# Mutating an antibody Fv against tRNA(Ile)-lysidine synthase

The target is the CMP/dCMP-type deaminase domain of tRNA(Ile)-lysidine synthase from Thermus thermophilus.

Target sequence: PPEEAHMAEALAEAASAFREGEVPVGAVLVLPGRVLRAHNRVEGLRDPTAHAEMLLLREAGPEARGGRLYVTLEPCLMCHHALAQAGVEVVYGAENLKEGALTRFGLPTRARGGVRERECAKLLRDFFARL

Starting Fv, with heavy (HC) and light (LC) chains each numbered sequentially: VH: QVQLVQSGAEVKKPGASVKVSCKGSGYIFTDGPMHWVRQAPGQRLEWIGEIHPEVGVAYYNQKFKGRVTLTVDISASTAYMELSSLRSEDTAVYYCARVLRDKETGKRSGVWGQGTLVTVSS VL: DVVMTQSPLSLPVTPGEPASISCRSSQSLINPFGENVLNWYLQKPGQSPQLLIYGASNRASGVPDRFSGSGSGTDFTLKISRVEAEDVGVYYCMQALERPLTFGQGTKVEIK

Predicted structure:
């Protein structure tokens, strides 16, 4: 199925984030004739707003409107509002219990979760493994 | 049953390197990270870094930047910590440690090696 | 780095009496899964540290029920309902939310 394949691409980006020491969140933005990919780069760019979603919106500019974003973790408040302003539909993998716009804060959203949820959650749990 | 067994005590001169081994048994070696922690005499515990065998990645406390290298030999179920350019203040007991999870209950247990004393003196 | 601050640093106790140790972090320790990433360890004289409490309030395997943890966010407490002679040693809290993982100063518990 197409959305499973797009989330697999997002997971590959998340794995790259993991290798770079970033919280392993990856995303793809599907547009007519194009697919853009990014992952979390907060530490690498020294930019607390450099989430995968934000990097993709920056790259796409106004062409983001009407696109569909596949992201491995439910967007936080910042990214939720940015995606809404940009007119982007959202499909996510795992729920974001700490900062998720819907799960933590209950905001109305048309975002849909659960695509490859177990794999998305596992990567995050592995990154946050504790002593 | 589950054990982490470390290599023996080392005495080193300043400027030398030391490599401490940590052999695990009784669990799936690649299922989670191995951590390294040290304790200088009379001091608090200090995290050195961790290595994730499954992903092939290590993370380091920046305090040791450039002087510590963590590696694993998966076939031997052994983790290694190498500390270079040793100084007298590196004198400490070095521990490997990890957490295991019970699949049925989700309950955790901690497993620590016995510790390896590294003494750095002229 | 997340700073972990324990109090008291020395805690003389009478066997059979309760004991309480406080740990405060310089930032919230709640991870994306809603869990507090705060552990308590006991290091008995001459031994490796042993895990007592994980996730602020969960007893590790084999830990007696006289040990309990509570708290959330930045303020955490370890309680021993009735101190026994075998409970002497240094207690450490540790956060594992942010790298580097950091420990508190330790609280030395001893029989008076």
């Amino acid at each position: 199925p197409p959305e499973e394949a797009h989330m697999a691409e997002a997971l590959a980006e998340a794995a790259s984030a993991f290798r770079e020491g970033e919280v392993p969140v990856g995303a793809v933005l599907v547009l007519p004739g194009r697919v853009l990919r990014a992952h979390n780069r907060v530490e690498g760019l020294r930019d607390p707003t450099a989430h995968a979603e934000m990097l993709l919106l920056r790259e796409a500019g106004p062409e983001a409107r009407g696109g569909r974003l596949y992201v491995t973790l439910e967007p936080c408040l910042m990214c939720h509002h940015a995606l809404a302003q940009a007119g982007v539909e959202v499909v996510y993998g795992a729920e974001n219990l700490k900062e998720g716009a819907l799960t933590r804060f209950g905001l109305p959203t048309r975002a849909r979760g659960g695509v490859r949820e177990r794999e998305c959650a596992k990567l995050l749990r592995d990154f946050f493994a504790r002593l | 049953q589950v054990q982490l067994v470390q290599s023996g005590a080392e005495v080193k001169k300043p400027g030398a390197s030391v490599k401490v081994s940590c052999k695990g048994s009784g669990y799936i070696f690649t299922d989670g990270p191995m951590h390294w922690v040290r304790q200088a005499p009379g001091q608090r515990l200090e995290w050195i870094g961790e290595i994730h065998p499954e992903v092939g990645v290590a993370y380091y406390n920046q305090k040791f930047k450039g002087r510590v290298t963590l590696t694993v030999d998966i076939s031997a179920s052994t983790a290694y910590m190498e500390l270079s350019s040793l100084r007298s203040e590196d004198t400490a007991v070095y521990y490997c440690a990890r957490v295991l999870r019970d699949k049925e209950t989700g309950k955790r247990s901690g497993v620590w090696g016995q510790g390896t004393l590294v003494t750095v003196s002229s | 780095d997340v700073v972990m601050t324990q109090s008291p640093l020395s805690l003389p106790v009478t066997p059979g009496e309760p004991a309480s140790i406080s740990c405060r972090s310089s930032q919230s320790l709640i991870n994306p899964f809603g869990e507090n990433v705060l552990n308590w360890y006991l290091q008995k004289p001459g031994q490796s540290p042993q895990l007592l409490i994980y996730g602020a309030s969960n007893r590790a395997s084999g830990v007696p029920d006289r040990f309990s943890g509570s708290g959330s966010g930045t303020d955490f407490t370890l309680k021993i309902s009735r101190v026994e002679a075998e409970d002497v040693g240094v207690y450490y809290c540790m956060q594992a939310l942010e790298r580097p993982l950091t420990f508190g100063q330790g609280t030395k518990v001893e029989i008076k």

All structures and outcomes here are computed predictions, untested by experiment.

## Trial 1

Q: Which label fits the prediction for LC I30V: beneficial, detrimental, or neutral?

A: Neutral. This CDR-L1 position hydrogen-bonds to target K98 through its backbone, which valine can do too. Valine also rests against K98, to no clear advantage, so the starting design remains the baseline.

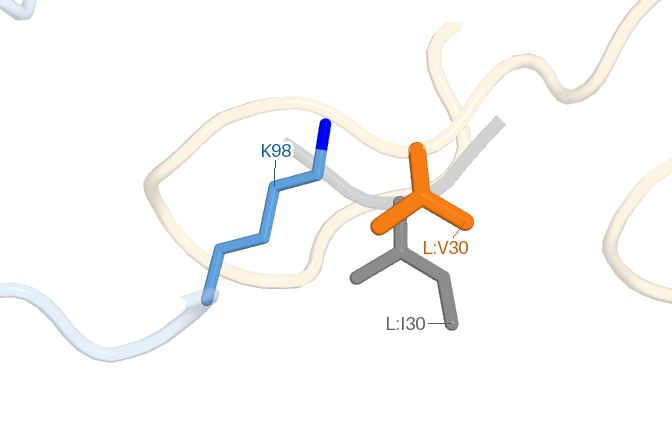
LC I30V beside target K98, with the old side chain gray, the new one orange and target residues blue. These views use one predicted model apiece and draw its polar contacts as dashes; a bond that most other predictions lack is treated as absent in the text.

## Trial 2

Q: Would LC E35Y hurt the binder's predicted grip on the target?

A: Yes, it is expected to weaken binding. The CDR-L1 glutamate forms a salt bridge with target R125. Tyrosine lacks that charge, which may explain the loss, though its own placement is uncertain. Glutamate stays.

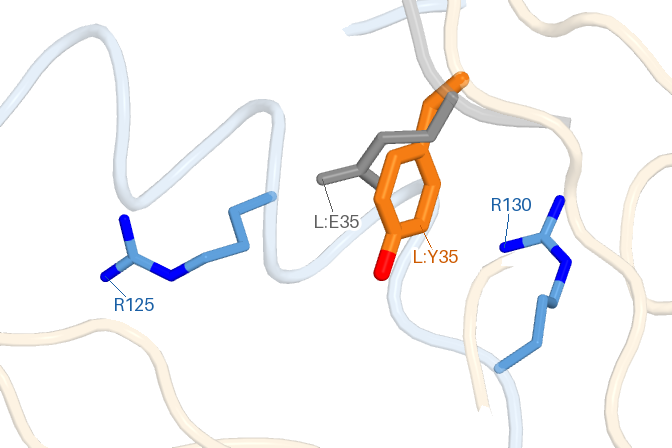
LC E35Y with target R125 and R130.

## Trial 3

Q: Is modelled binding preserved, improved, or reduced following HC V55S?

A: Greatly improved. In CDR-H2, valine lies against target F18, whereas serine hydrogen-bonds to the backbone of target R19 and touches E20. Its neighbours change partners too: HC E54 gains packing and a salt bridge with target R19, HC H52 trades target F18 for G21, and HC Y59 releases the F18 backbone.

A small polar side chain probably lets the loop settle against the end of this target helix. HC V55S joins the baseline.

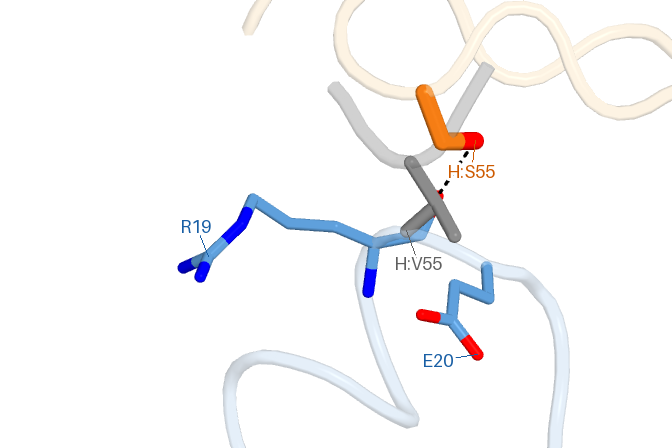
HC V55S with target R19 and E20, the old binder laid onto the new pose.

## Trial 4

Q: Can you tell me how predicted binding shifts, if at all, with HC V57K?

A: It hardly shifts. Both side chains lean on target E20 from CDR-H2, and lysine makes no salt bridge despite its complementary charge. The baseline keeps valine.

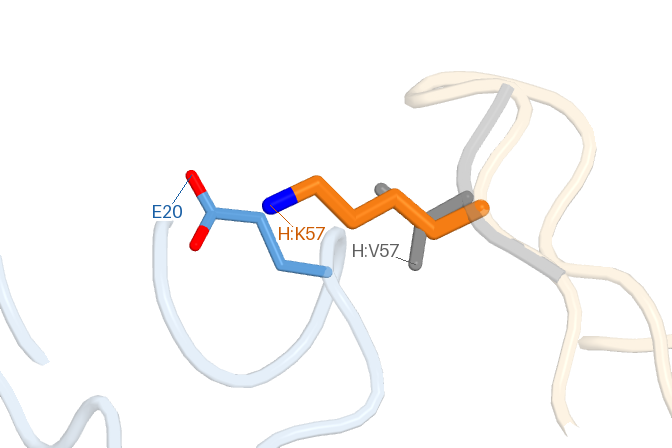
HC V57K beside target E20.

## Trial 5

Q: Is LC L101I computed to be beneficial, detrimental, or neutral?

A: Neutral. This CDR-L3 leucine sits against L131, the last residue of the target sequence. Isoleucine, similarly sized and nonpolar, keeps that contact. Leucine remains.

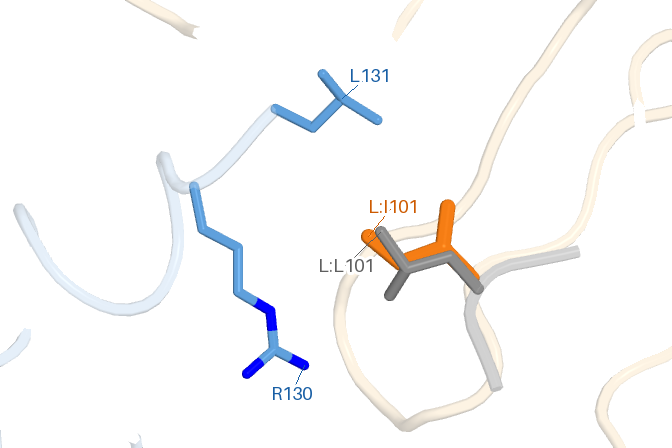
LC L101I with target R130 and L131.

## Trial 6

Q: Would LC L101D loosen the modelled hold on the target?

A: Yes, severely. Aspartate gains a salt bridge with target R130 but gives up leucine's packing against L131. HC H35 also switches its hydrogen bond from the target's R130 backbone to that of L131, and HC E54 stops packing against target R19. The charge pair apparently cannot replace the hydrophobic contact, and the mutation is dropped.

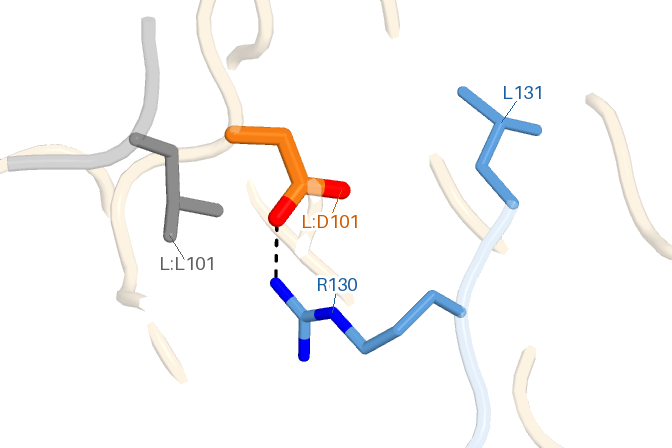
LC L101D with target R130 and L131.

## Trial 7

Q: After HC V57I, is predicted binding preserved, improved, or reduced?

A: Preserved. Isoleucine touches target E20 just as valine and lysine do, suggesting a tolerant position. The baseline is unchanged.

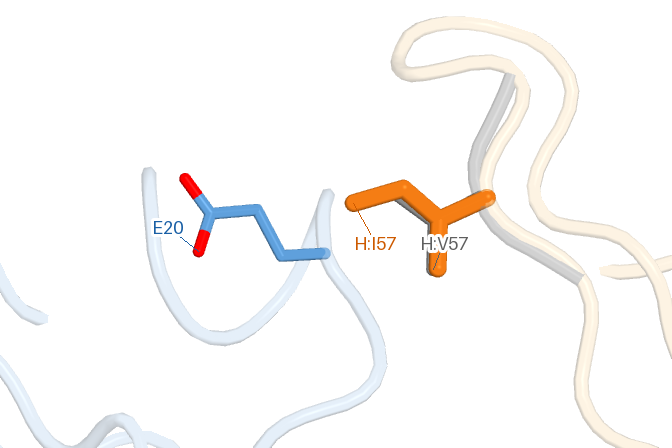
HC V57I beside target E20.

## Trial 8

Q: How does computed binding shift, if at all, with HC H52W?

A: It stays about level. Histidine touches target G21, while the larger ring also reaches F18, F127 and R130, and HC E50 gains a salt bridge with R130. However, the backbones of LC I30 and LC L97 lose hydrogen bonds to target K98 and R130, respectively. Gains and losses may cancel, and histidine stays.

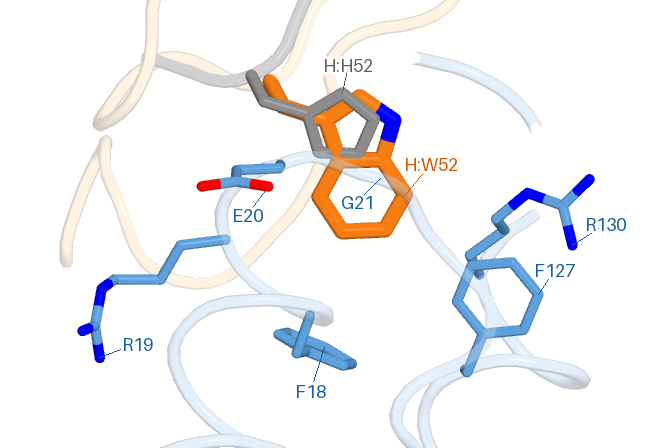
HC H52W among target F18, G21, F127 and R130.

## Trial 9

Q: Which predicted label suits HC A97V with LC L101W: beneficial, detrimental, or neutral?

A: Strongly detrimental. At the base of CDR-H3, alanine only grazes target L131, while valine presses against it. Tryptophan keeps the LC contact with that same residue. The pose shifts, and HC E54 loses its salt bridge with target R19. Crowding around L131 is plausible, but neither mutation can be blamed alone. Both are dropped.

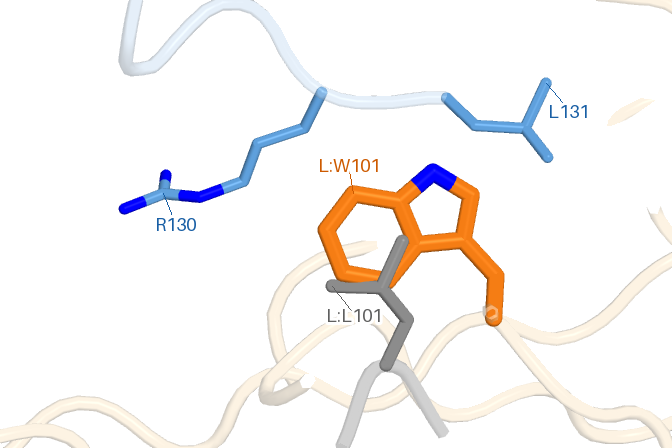
LC L101W with target R130 and L131.

## Trial 10

Q: Would HC Y59H with HC R108S hurt the expected grip?

A: Yes, predicted binding falls sharply. The CDR-H2 tyrosine hydrogen-bonds to the target's E20 backbone and touches G21 and E43; histidine instead meets F18 and bonds to its backbone. In CDR-H3, arginine rests on target A129, whereas serine finds no lasting partner. The salt bridge from HC E54 to target R19 also goes. Either mutation could be responsible, and neither is kept.

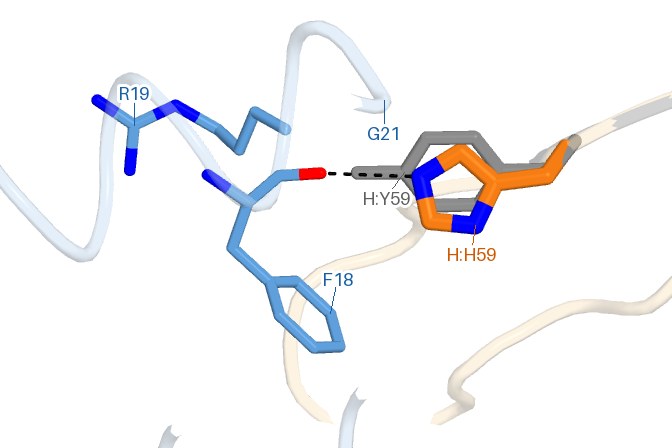
HC Y59H with target F18, R19 and G21, the old binder laid onto the new pose.

## Trial 11

Q: Is modelled binding preserved, improved, or reduced following HC V57A with LC M94W?

A: Greatly reduced. Alanine still touches target E20, but the CDR-L3 tryptophan loses most of methionine's contact with target L131. Hydrogen bonds from HC H35 and LC Y41 to the target's R130 and L131 backbone disappear. A rigid ring may fit poorly where flexible methionine sits, although the pair leaves the cause open. The baseline stands.

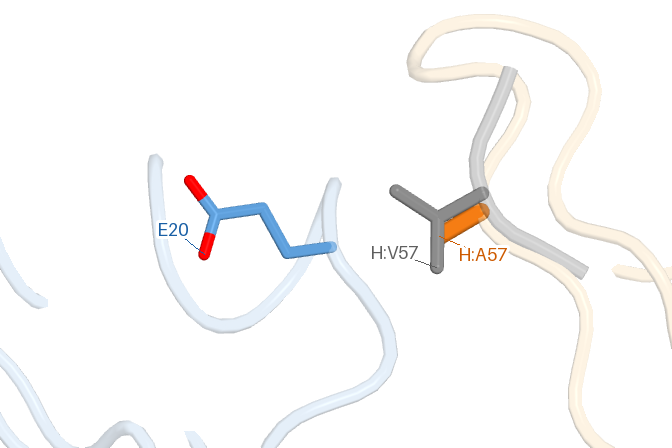
HC V57A beside target E20.

## Trial 12

Q: Could you say how predicted binding shifts, if at all, with HC H35W and HC V57H?

A: It shifts far downward. In CDR-H1, HC H35 touches target R130 and L131 and hydrogen-bonds to the R130 backbone; tryptophan retains only the L131 contact. HC position 57 still meets target E20, but HC E54 loses its salt bridge with target R19. Bulk at HC 35 is a reasonable suspect, though it is not tested alone. Neither mutation is kept.

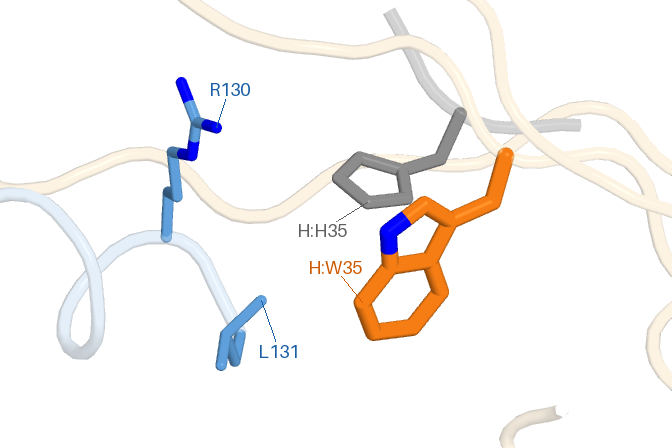
HC H35W with target R130 and L131.

## Trial 13

Q: Is HC H52Y with LC F33L predicted to be beneficial, detrimental, or neutral?

A: Beneficial. Tyrosine keeps the contact with target G21 and adds R19. In CDR-L1, leucine retains phenylalanine's contacts with the target helix at A121, L124 and R125, but lets go of A94. LC I30 loses its backbone hydrogen bond to target K98. Tyrosine's reach or leucine's fit could explain the gain, and both mutations join the baseline.

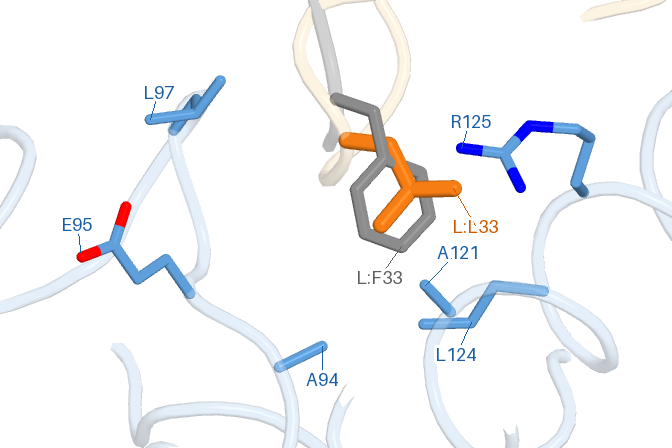
LC F33L near target A94, A121, L124 and R125.

## Trial 14

Q: Would LC L33W hurt the modelled grip?

A: Yes, binding is expected to weaken. Tryptophan keeps target R125 but loses A121 and L124, and neighbouring LC P32 parts from target L73. The ring seems too large to nestle against this helix, so leucine stays.

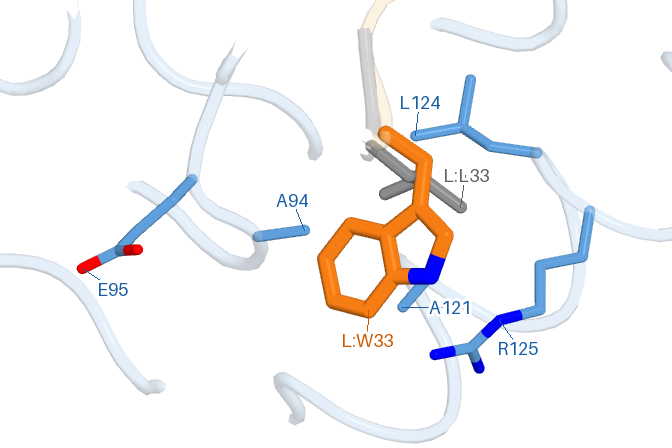
LC L33W near target A121, L124 and R125.

## Trial 15

Q: Is computed binding preserved, improved, or reduced following LC N31Q with LC N39I?

A: Preserved. Within CDR-L1, glutamine keeps the contact with target F128, while isoleucine loses asparagine's hydrogen bond to the target's L131 backbone and scarcely reaches that residue. LC Y41 loses its bond there too. Two new contacts may compensate: HC Y52 touches target E20, and LC P32 bonds backbone to backbone with target K98. The baseline is unchanged.

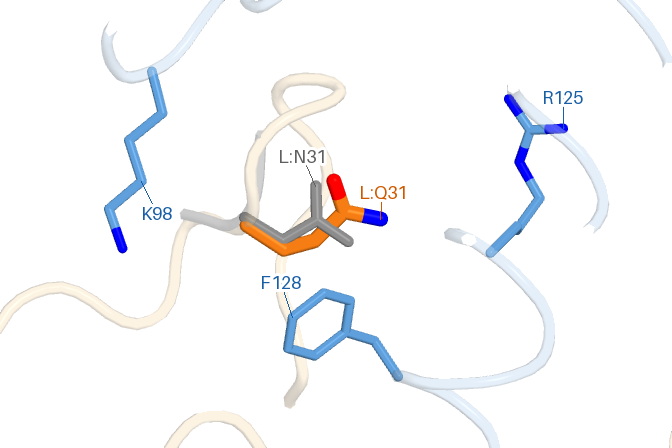
LC N31Q with target K98, R125 and F128.

## What the predictions favor

The best design comes from trial 13. It carries HC V55S, HC H52Y and LC F33L, and is predicted to bind far better than the start.

Final sequence: VH: QVQLVQSGAEVKKPGASVKVSCKGSGYIFTDGPMHWVRQAPGQRLEWIGEIYPESGVAYYNQKFKGRVTLTVDISASTAYMELSSLRSEDTAVYYCARVLRDKETGKRSGVWGQGTLVTVSS VL: DVVMTQSPLSLPVTPGEPASISCRSSQSLINPLGENVLNWYLQKPGQSPQLLIYGASNRASGVPDRFSGSGSGTDFTLKISRVEAEDVGVYYCMQALERPLTFGQGTKVEIK

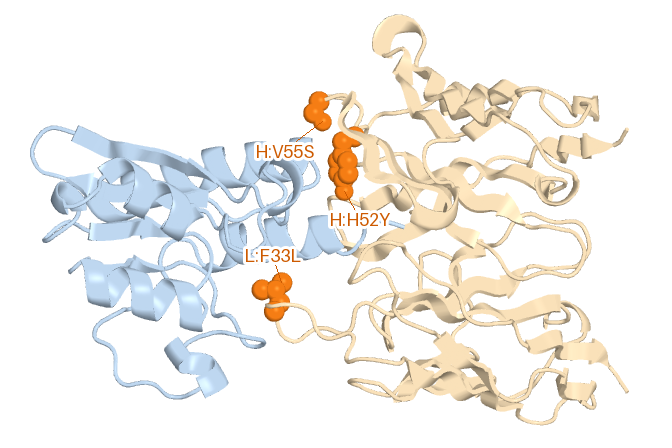
The final complex, with the target pale blue, the binder pale orange and side chains that differ from the start as orange spheres.

At target R19 to G21, the predictions favor a small hydrogen-bonding residue at HC 55, where serine gives the largest gain. The best design surrounds it with glutamate at HC 54, paired with target R19, and tyrosines at HC 52 and 59. HC 57 accepts valine, isoleucine or lysine.

Along the target helix from A121 to R125, they favor a medium-sized hydrophobic residue over tryptophan at LC 33, and an acidic one over tyrosine at LC 35.

Around target R130 and L131, they favor histidine at HC 35, methionine at LC 94, and leucine or isoleucine at LC 101. Aspartate at LC 101 is best avoided, and probably added bulk as well: every variant with tryptophan at one of these three positions is predicted to bind far worse, though each also carries a second mutation.